Fitting a minibinder to a Legionella phosphoesterase domain

The site on this Swiss Army Knife 2H phosphoesterase domain-containing protein from Legionella poses a problem of mixed chemistry. Aromatic and aliphatic side chains lie among acids, bases and hydroxyl groups, much of it on loops, so a binder must cover nonpolar surface without stranding polar groups. All structures and binding changes here are computed from modelled interfaces, not measured.

The target sequence is MDKFEKIILTELAGERVLQVTSKLAAEGVIQQRDNFCYLKINDDYIHHTHPFLNEYGVIEKPAYFIPPDDVGAHISIIYPEEDNVPQTIVGQIHSFSICGLLKAQYGSREYFALAVSSPSLTAFRQTHHLAEKPTFKGQEIFFHITIGVRDCFENTINTPSRK

The starting minibinder, 86 residues long, is MLSKYEILDKLDEAAMAMLRLQQRYRSGEVSREEAKKEIKEIIEALGIMPEKEKEKLYKNFDDLESVFRIFFKYIKKKRKKLKIYV

In silico complex, binder last:
């Protein structure tokens, strides 16, 4: 019997971040790694949006860019913990839309993410006999692009700052 | 060997326990000696902290705010090495 922390969502003012994403191709290619199915997208969805998170504090990029685990920017489609792991057709192209900027709190971590809408990814999950929305840590979530991560204990690490 | 997801869960559990202890210590709810005992229990329950890291932490037991800082730096470093996709 698994017990998971509740994911707490906070909507953030994302107007400038969304403007940056409007200049990027809204398409990606399905990939699979370590029983994780994702849509690989342009890395600039992270590199060009992450600087705008500075107004919320010291926030790191996700650790997606260091070989050999360099999946890069992506939209999570099927997590490894989901019950049905379909035979994924690597190479499929899917499009998406950016809907907003959110902060997700889970346990001792905070995730900063672009909310994503993709009818074709929803249909992809349904074709493989999965729910419309991904399930993470026992909870239904929306499609998203993680662009930043922060530990809730960052202030305790005693990082010098100017007041 | 524990999977990287099992290790992540252990790190999260220990971090949450330590955060709660830090707040109780700062508020005066627990004494310094009670806090030291709970810190040792959290580290033992985590079970994966190398002896060198424990030595660095315990060397600073005269200053529990330093202990909390050292512990959280360890958690952060270990999480980065796991490279979990979200």
């Amino acid at each position: 019997m698994d017990k998971f922390e509740k994911i707490i969502l906070t909507e953030l003012a994302g107007e400038r971040v969304l403007q940056v994403t409007s200049k990027l191709a809204a398409e990606g290619v399905i990939q699979q790694r370590d029983n994780f199915c994702y849509l690989k997208i342009n890395d600039d969805y992270i590199h060009h949006t992450h600087p705008f998170l500075n107004e919320y504090g010291v926030i790191e990029k996700p650790a997606y860019f260091i070989p050999p685990d360099d999946v890069g920017a992506h939209i999570s489609i099927i997590y490894p913990e989901e019950d049905n792991v379909p035979q994924t057709i690597v190479g499929q192209i899917h499009s998406f839309s950016i809907c907003g900027l959110l902060k997700a709190q889970y346990g001792s971590r905070e995730y900063f993410a672009l909310a994503v809408s993709s009818p074709s990814l929803t249909a992809f999950r349904q074709t493989h006999h999965l729910a419309e929305k991904p399930t993470f840590k026992g909870q239904e979530i929306f499609f998203h692009i993680t662009i930043g991560v922060r530990d809730c204990f960052e202030n305790t690490i005693n990082t010098p700052s100017r007041k | 060997m524990l999977s990287k997801y099992e290790i992540l869960d252990k790190l999260d559990e220990a971090a949450m326990a330590m955060l709660r202890l830090q707040q109780r210590y700062r508020s005066g709810e627990v004494s310094r000696e009670e806090a030291k005992k709970e810190i040792k229990e959290i580290i033992e329950a985590l079970g994966i902290m190398p002896e060198k890291e424990k030595e660095k932490l315990y060397k600073n037991f005269d200053d529990l705010e330093s202990v909390f800082r050292i512990f959280f730096k360890y958690i952060k470093k270990k999480r980065k090495k796991l490279k979990i996709y979200v």

The binder meets the target through helix 1, helix 4 and its C-terminal tail. Every replacement is made in the binder, and the residues it touches belong to the target. Each step is compared with the working design, the best so far.

The first step is Met16Asn/Val86Ser. Met16, on helix 1, rests against target Gly107 and Ser108. The terminal Val86 packs against Tyr111 and Phe136 while its backbone hydrogen bonds to Tyr64, Ser76 and Thr146. Predicted binding is essentially unchanged, and the starting design stays. Both new residues make hydrogen bonds, but Ser86 loses Phe136, and binder Ala15 and Leu19 leave target Phe153. Polar gains may simply offset lost packing.

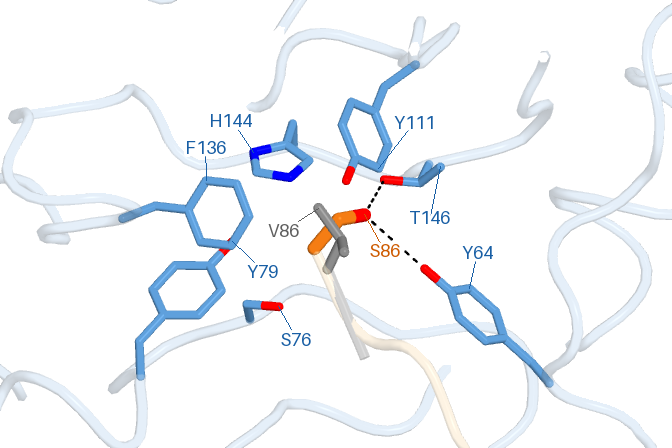
Val86Ser near target Tyr64, Tyr111 and Phe136, with the old side chain gray, the new one orange and target residues blue. Each close-up shows one of several predicted models, with close polar atoms joined by dashes; some don't hold up in repeat predictions, and the text doesn't count them.

Next comes Asp12Thr/Tyr85Gln. Asp12, on helix 1, grazes target Ser108 and Arg109, and Tyr85 in the tail lies against Phe36, Tyr64 and Val71. Predicted binding is much weaker, and the binder cannot be placed reliably. Glutamine may suit that nonpolar patch poorly, though losing the aspartate could matter too.

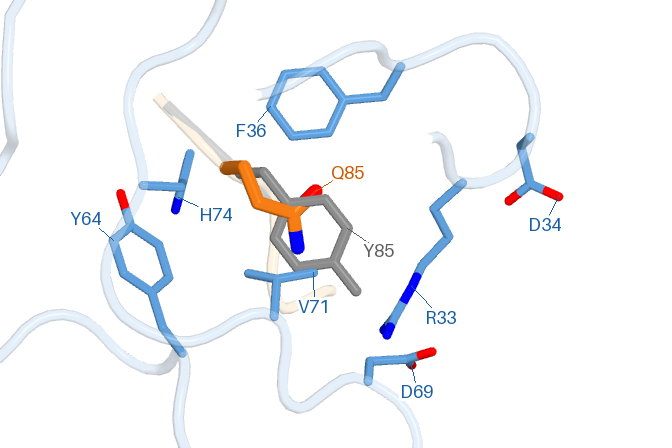
Tyr85Gln with target Phe36, Tyr64 and Val71.

Lys73Thr/Lys76Arg/Val86Glu changes the terminal valine and two helix 4 lysines. Both lysines touch target Ile157, and Lys76 forms salt bridges with Glu60 and Glu154. The variant comes out behind in the prediction. Thr73 hardly reaches Ile157, Arg76 loses Glu60, and Glu86 pairs with Arg109 but gives up Phe136. The new salt bridge apparently cannot cover these losses.

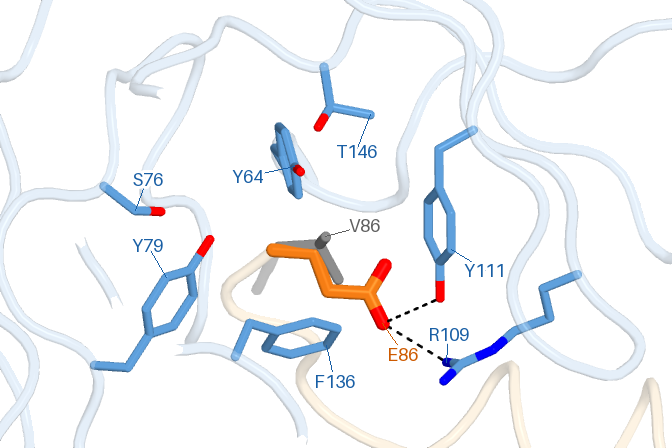
Val86Glu with target Arg109, Tyr111 and Phe136.

In Asp9Tyr/Lys73Arg/Arg79Phe, Lys73 changes along with two other charged residues. Asp9, on helix 1, pairs with target Lys137. Arg79, on helix 4, bonds to Ser108 and Asp151 but sits near the like charge of Arg109. Predicted binding is improved, and this becomes the working design. Tyr9 packs on Lys137, Arg73 adds a hydrogen bond to the Ile157 backbone, and Phe79 lies against Arg109 and Phe153. Trading repulsion for packing plausibly helps, though the three replacements share the credit.

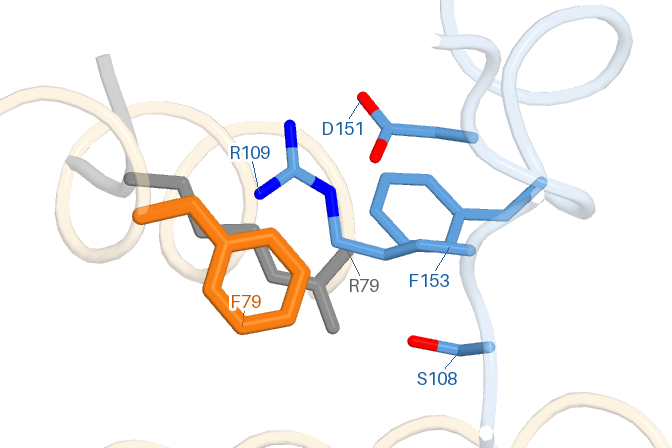
Arg79Phe with target Ser108, Arg109, Asp151 and Phe153.

Arg73Val/Ile75Phe alters helix 4, where Arg73 holds target Ile157 and Ile75 rests on Phe153. This is computed to be strongly unfavorable, with no dependable model of the complex. Valine cannot make the arginine's hydrogen bond, and a ring at 75 may crowd Phe153.

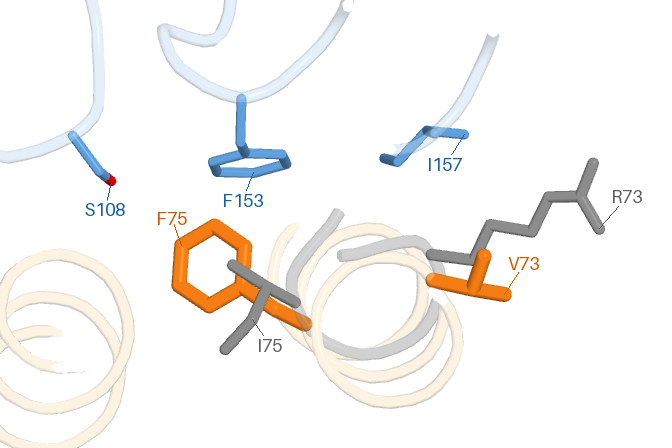
Arg73Val and Ile75Phe with target Phe153 and Ile157.

Tyr9Asp/Phe79Arg restores two starting residues in place of the rings that touch target Lys137, Arg109 and Phe153. Predicted binding is reduced. The old salt bridges return, but so does the repulsion from Arg109, and binder Tyr5 loses target Phe136. Since Arg73 remains, the two rings, taken together, appear to contribute in their own right.

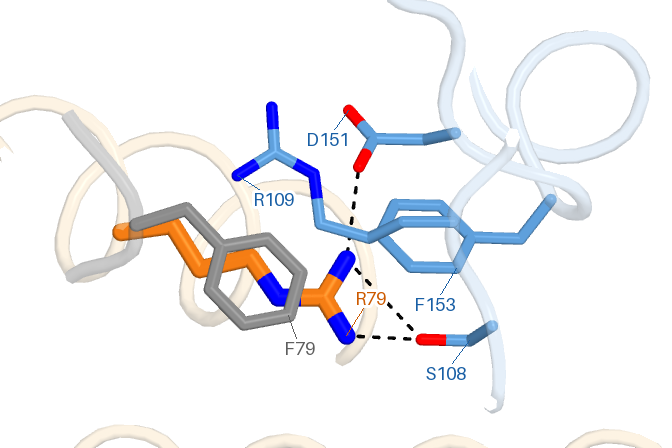
Phe79Arg with target Arg109, Asp151 and Phe153.

With Tyr5Trp/Ile84Gln, the old residues are Tyr5 on helix 1, packed against target Pro80 and Phe136, and Ile84 in the tail, just brushing Tyr64. The pair falls far behind in the prediction. Gln84 hydrogen bonds to Arg109 and Tyr111, but Trp5 only skims Glu81, and binder Tyr9 and Asp12 lose contacts. The larger ring may unseat this end of the helix.

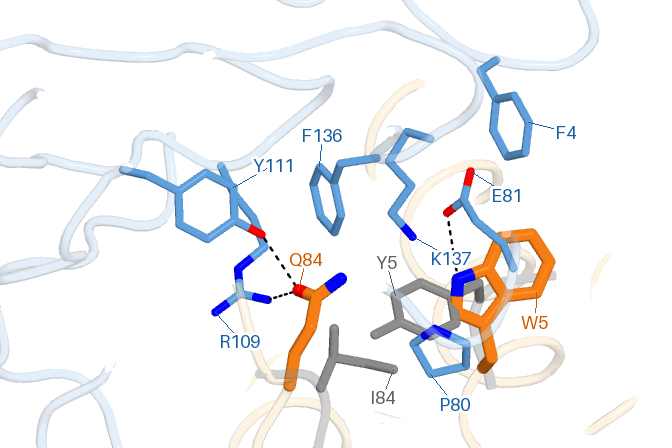
Tyr5Trp and Ile84Gln with target Pro80, Arg109, Tyr111 and Phe136.

Glu6Leu/Arg69Phe/Lys80Tyr follows. Glu6 has no lasting contact and Lys80 scarcely meets target Glu60, whereas Arg69, on helix 4, lies along Ile157 and Ser161 and bonds to the Thr159 backbone. Predicted binding is greatly reduced, and the binder's position becomes uncertain. Arg69 had the most contact to lose, making it the likeliest cause.

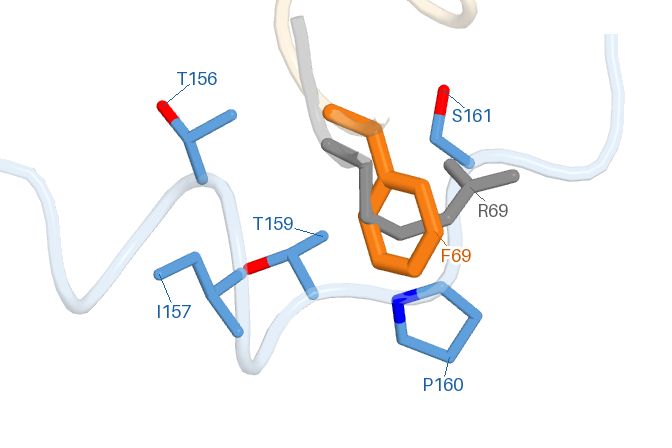
Arg69Phe with target Ile157, Thr159 and Ser161.

Tyr9Asp/Ser27Glu/Arg73Lys replaces the ring on target Lys137, a helix 1 serine away from the interface, and the arginine on Ile157. Predicted binding is weaker. Asp9 regains its salt bridge, Glu27 finds no partner, and Lys73 lacks the bond to the Ile157 backbone. Binder Tyr5 again leaves target Phe136, suggesting that Tyr9 helps seat it.

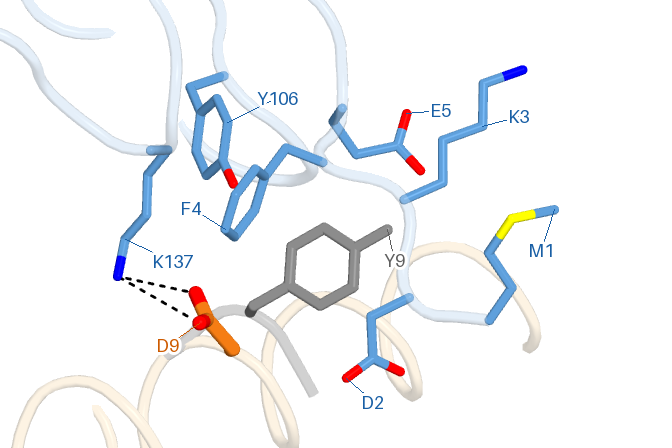
Tyr9Asp with target Phe4, Tyr106 and Lys137.

Then comes Ala15Asp/Tyr85Phe. Ala15, on helix 1, sits against target Phe153, and Tyr85 now touches Arg33 as well as Phe36, Tyr64 and Val71. The change is computed to be highly unfavorable, leaving no trustworthy placement. Pressing a carboxylate against Phe153 seems costlier than removing a hydroxyl, but the two effects are not separated.

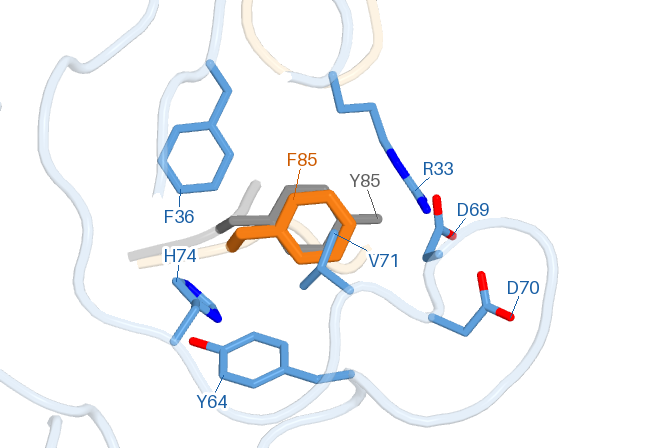
Tyr85Phe with target Arg33, Phe36, Tyr64 and Val71.

Tyr5Met/Asp63His/Tyr85Leu replaces the tyrosines on the target's Phe136 and Phe36 patches, plus the loop residue Asp63, which bonds to Ser161 and touches Lys163. Predicted binding drops sharply. Met5 shifts to Lys137, which binder Tyr9 loses, His63 gives up Ser161, and Leu85 keeps the nonpolar patch but not Arg33. The cost may be spread across all three sites.

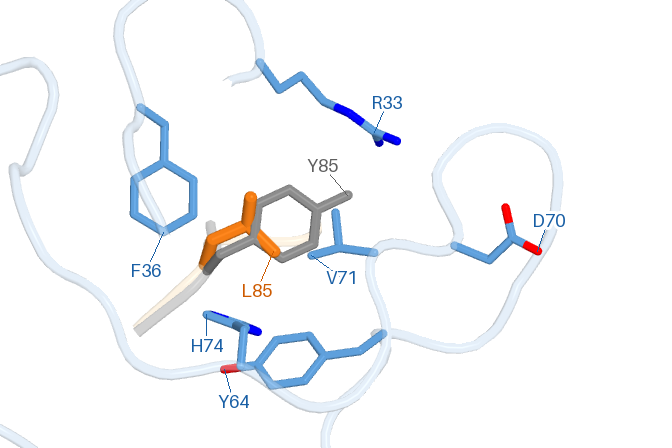
Tyr85Leu with target Arg33, Phe36, Tyr64 and Val71.

In Glu13Ala/Ala15Lys, both on helix 1, the glutamate has no regular partner and the alanine faces target Phe153. Predicted binding is far weaker, and no convincing complex emerges. Both charges have now fared badly at 15, each alongside another replacement, which suggests a tight, nonpolar spot.

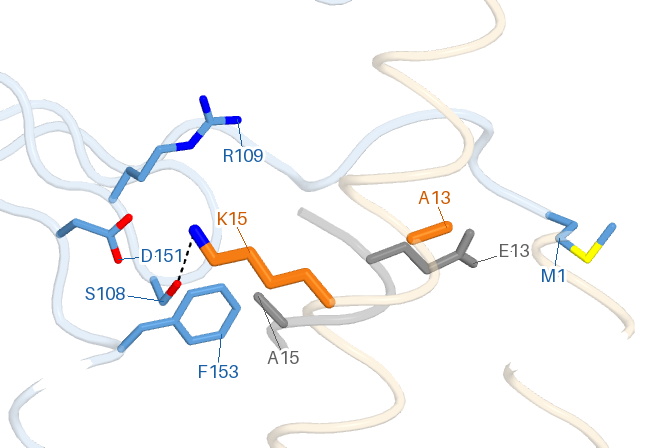
Glu13Ala and Ala15Lys with target Arg109, Asp151 and Phe153.

Arg69Ser/Lys76Tyr removes two basic residues from helix 4. Arg69 lies along target Ile157, Thr159 and Ser161, and Lys76 now pairs with Glu60, Asp151 and Glu154. The prediction puts this variant behind. Ser69 makes only glancing contact, while Tyr76 keeps Ile157 but forms no salt bridges. Leaving that acidic cluster without its cation is probably part of the cost.

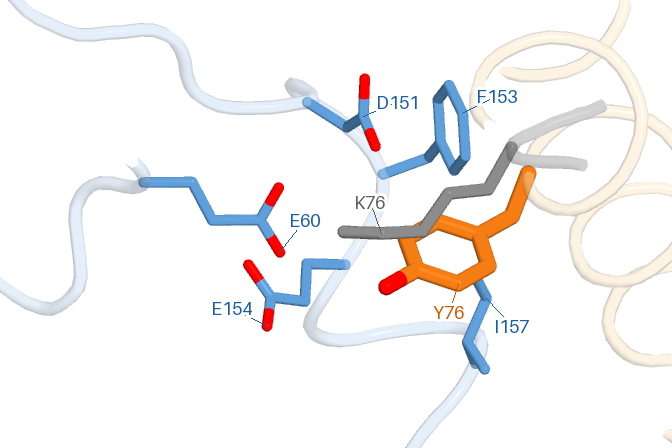
Lys76Tyr with target Glu60, Asp151, Glu154 and Ile157.

Ser3Gly/Tyr85Ile changes an N-terminal loop serine that stays clear of the target, and the tyrosine on target Arg33, Phe36, Tyr64 and Val71. Predicted binding is reduced. Gly3 touches nothing steadily, and Ile85 keeps the nonpolar patch while exchanging Arg33 for His74. These contacts offer no clear explanation.

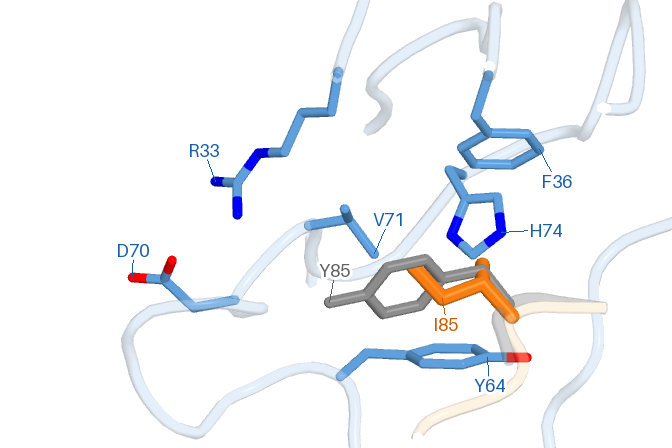
Tyr85Ile with target Arg33, Phe36, Val71 and His74.

Gln22Glu/Tyr85Pro changes the same tyrosine along with Gln22, on helix 1, which hydrogen bonds to target Thr156. Predicted binding is stronger, and both replacements enter the working design. Glu22 keeps the bond and also packs on Thr156, while Pro85 touches just Phe36 and Val71. A ring as large as tyrosine's is evidently dispensable here. Proline may help by stiffening the tail, or the gain may come from Glu22.

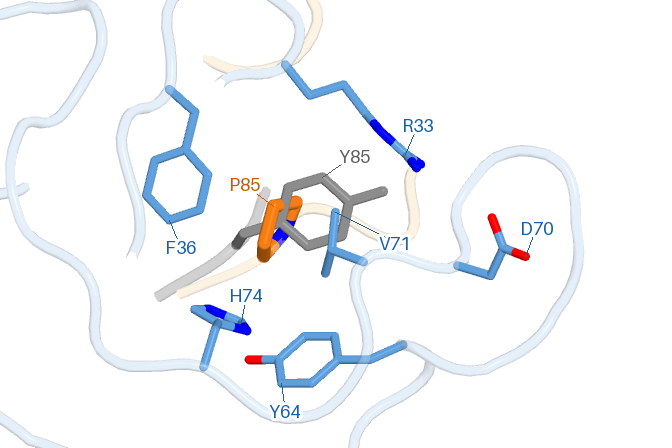
Tyr85Pro with target Phe36, Tyr64 and Val71.

Tyr5Gln/Phe79Tyr alters the ring on target Pro80 and Phe136 and the ring on Arg109 and Phe153. It is computed to be unfavorable. The binder's Tyr79 keeps both partners, but Gln5 barely reaches Pro80, and binder Tyr9 loses target Glu81 and Lys137. That points toward position 5, where neither tryptophan nor methionine reproduced the tyrosine's packing either.

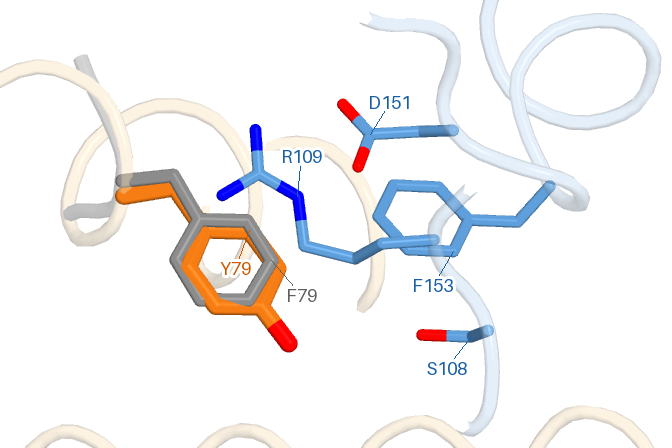
Phe79Tyr with target Arg109 and Phe153.

The next step is Tyr9Gln/Lys83Ile. Tyr9 by now bonds to target Glu81 and packs on Phe136 and Lys137, and Lys83 in the tail touches Asp69. This comes out well behind in the prediction. Ile83 meets Ala63 and Asp69, but Gln9 makes only faint contacts, and binder Tyr5 and Asp12 lose target Phe136 and Lys137, respectively. The tyrosines at 5 and 9 seem to support each other.

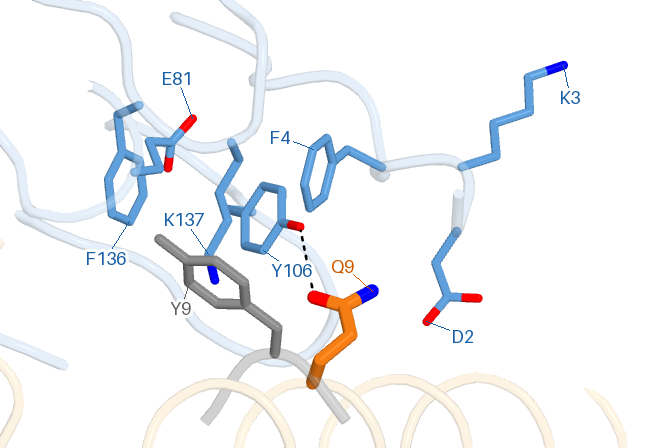
Tyr9Gln with target Glu81, Phe136 and Lys137.

Leu8Phe/Val86Ile enlarges two nonpolar residues. Leu8, on helix 1, only grazes target Phe136. Val86 packs on Tyr111 and Phe136, its backbone now bonded to target Tyr64, Ser76, Tyr79 and His144. Predicted binding is greatly improved, and both are kept. Phe8 packs against Arg109, possibly through a cation-pi interaction, and Ile86 retains all the valine's partners, perhaps filling the space more snugly. Either could supply most of the gain.

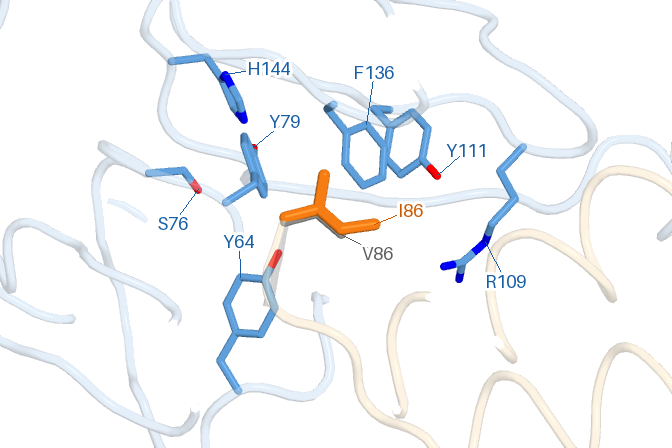
Val86Ile with target Tyr64, Tyr111, Phe136 and His144.

That design is the best of the run, with a confidently modelled interface and predicted binding far stronger than at the start. It carries Leu8Phe/Asp9Tyr/Gln22Glu/Lys73Arg/Arg79Phe/Tyr85Pro/Val86Ile.

Its sequence is MLSKYEIFYKLDEAAMAMLRLEQRYRSGEVSREEAKKEIKEIIEALGIMPEKEKEKLYKNFDDLESVFRIFFRYIKKKFKKLKIPI

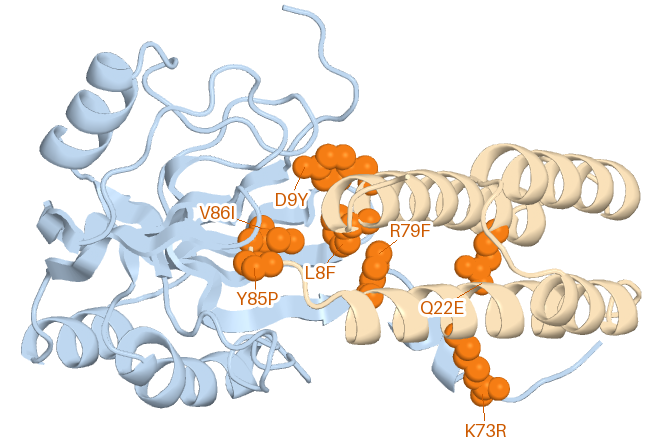
The whole final complex, with the target pale blue, the binder pale orange and side chains that differ from the start as orange spheres.

Because replacements always came in groups, the preferences at single positions are inferences. The predictions favor nonpolar cover for target Phe153, from a small Ala15 together with Leu19, Phe72, Ile75 and Phe79. They favor aromatic rings at binder positions 8 and 79 against target Arg109, and tyrosines at 5 and 9 over target Pro80, Glu81, Phe136 and Lys137. In the tail they favor Pro85 on target Phe36 and Val71, followed by a branched, nonpolar Ile86 on Tyr111 and Phe136, with its backbone hydrogen bonds intact.

The favored charges have specific partners: binder Lys76 at target Glu60, Asp151 and Glu154, Arg69 and Arg73 reaching the backbone at Thr159 and Ile157, Asp12 at Ser108 and Lys137, and Glu22 at Thr156. The predictions argue against charge at 15, extra bulk at 75, a cation at 79, losing the arginines at 69 and 73 or either helix 1 tyrosine, and giving up packing merely to gain a salt bridge.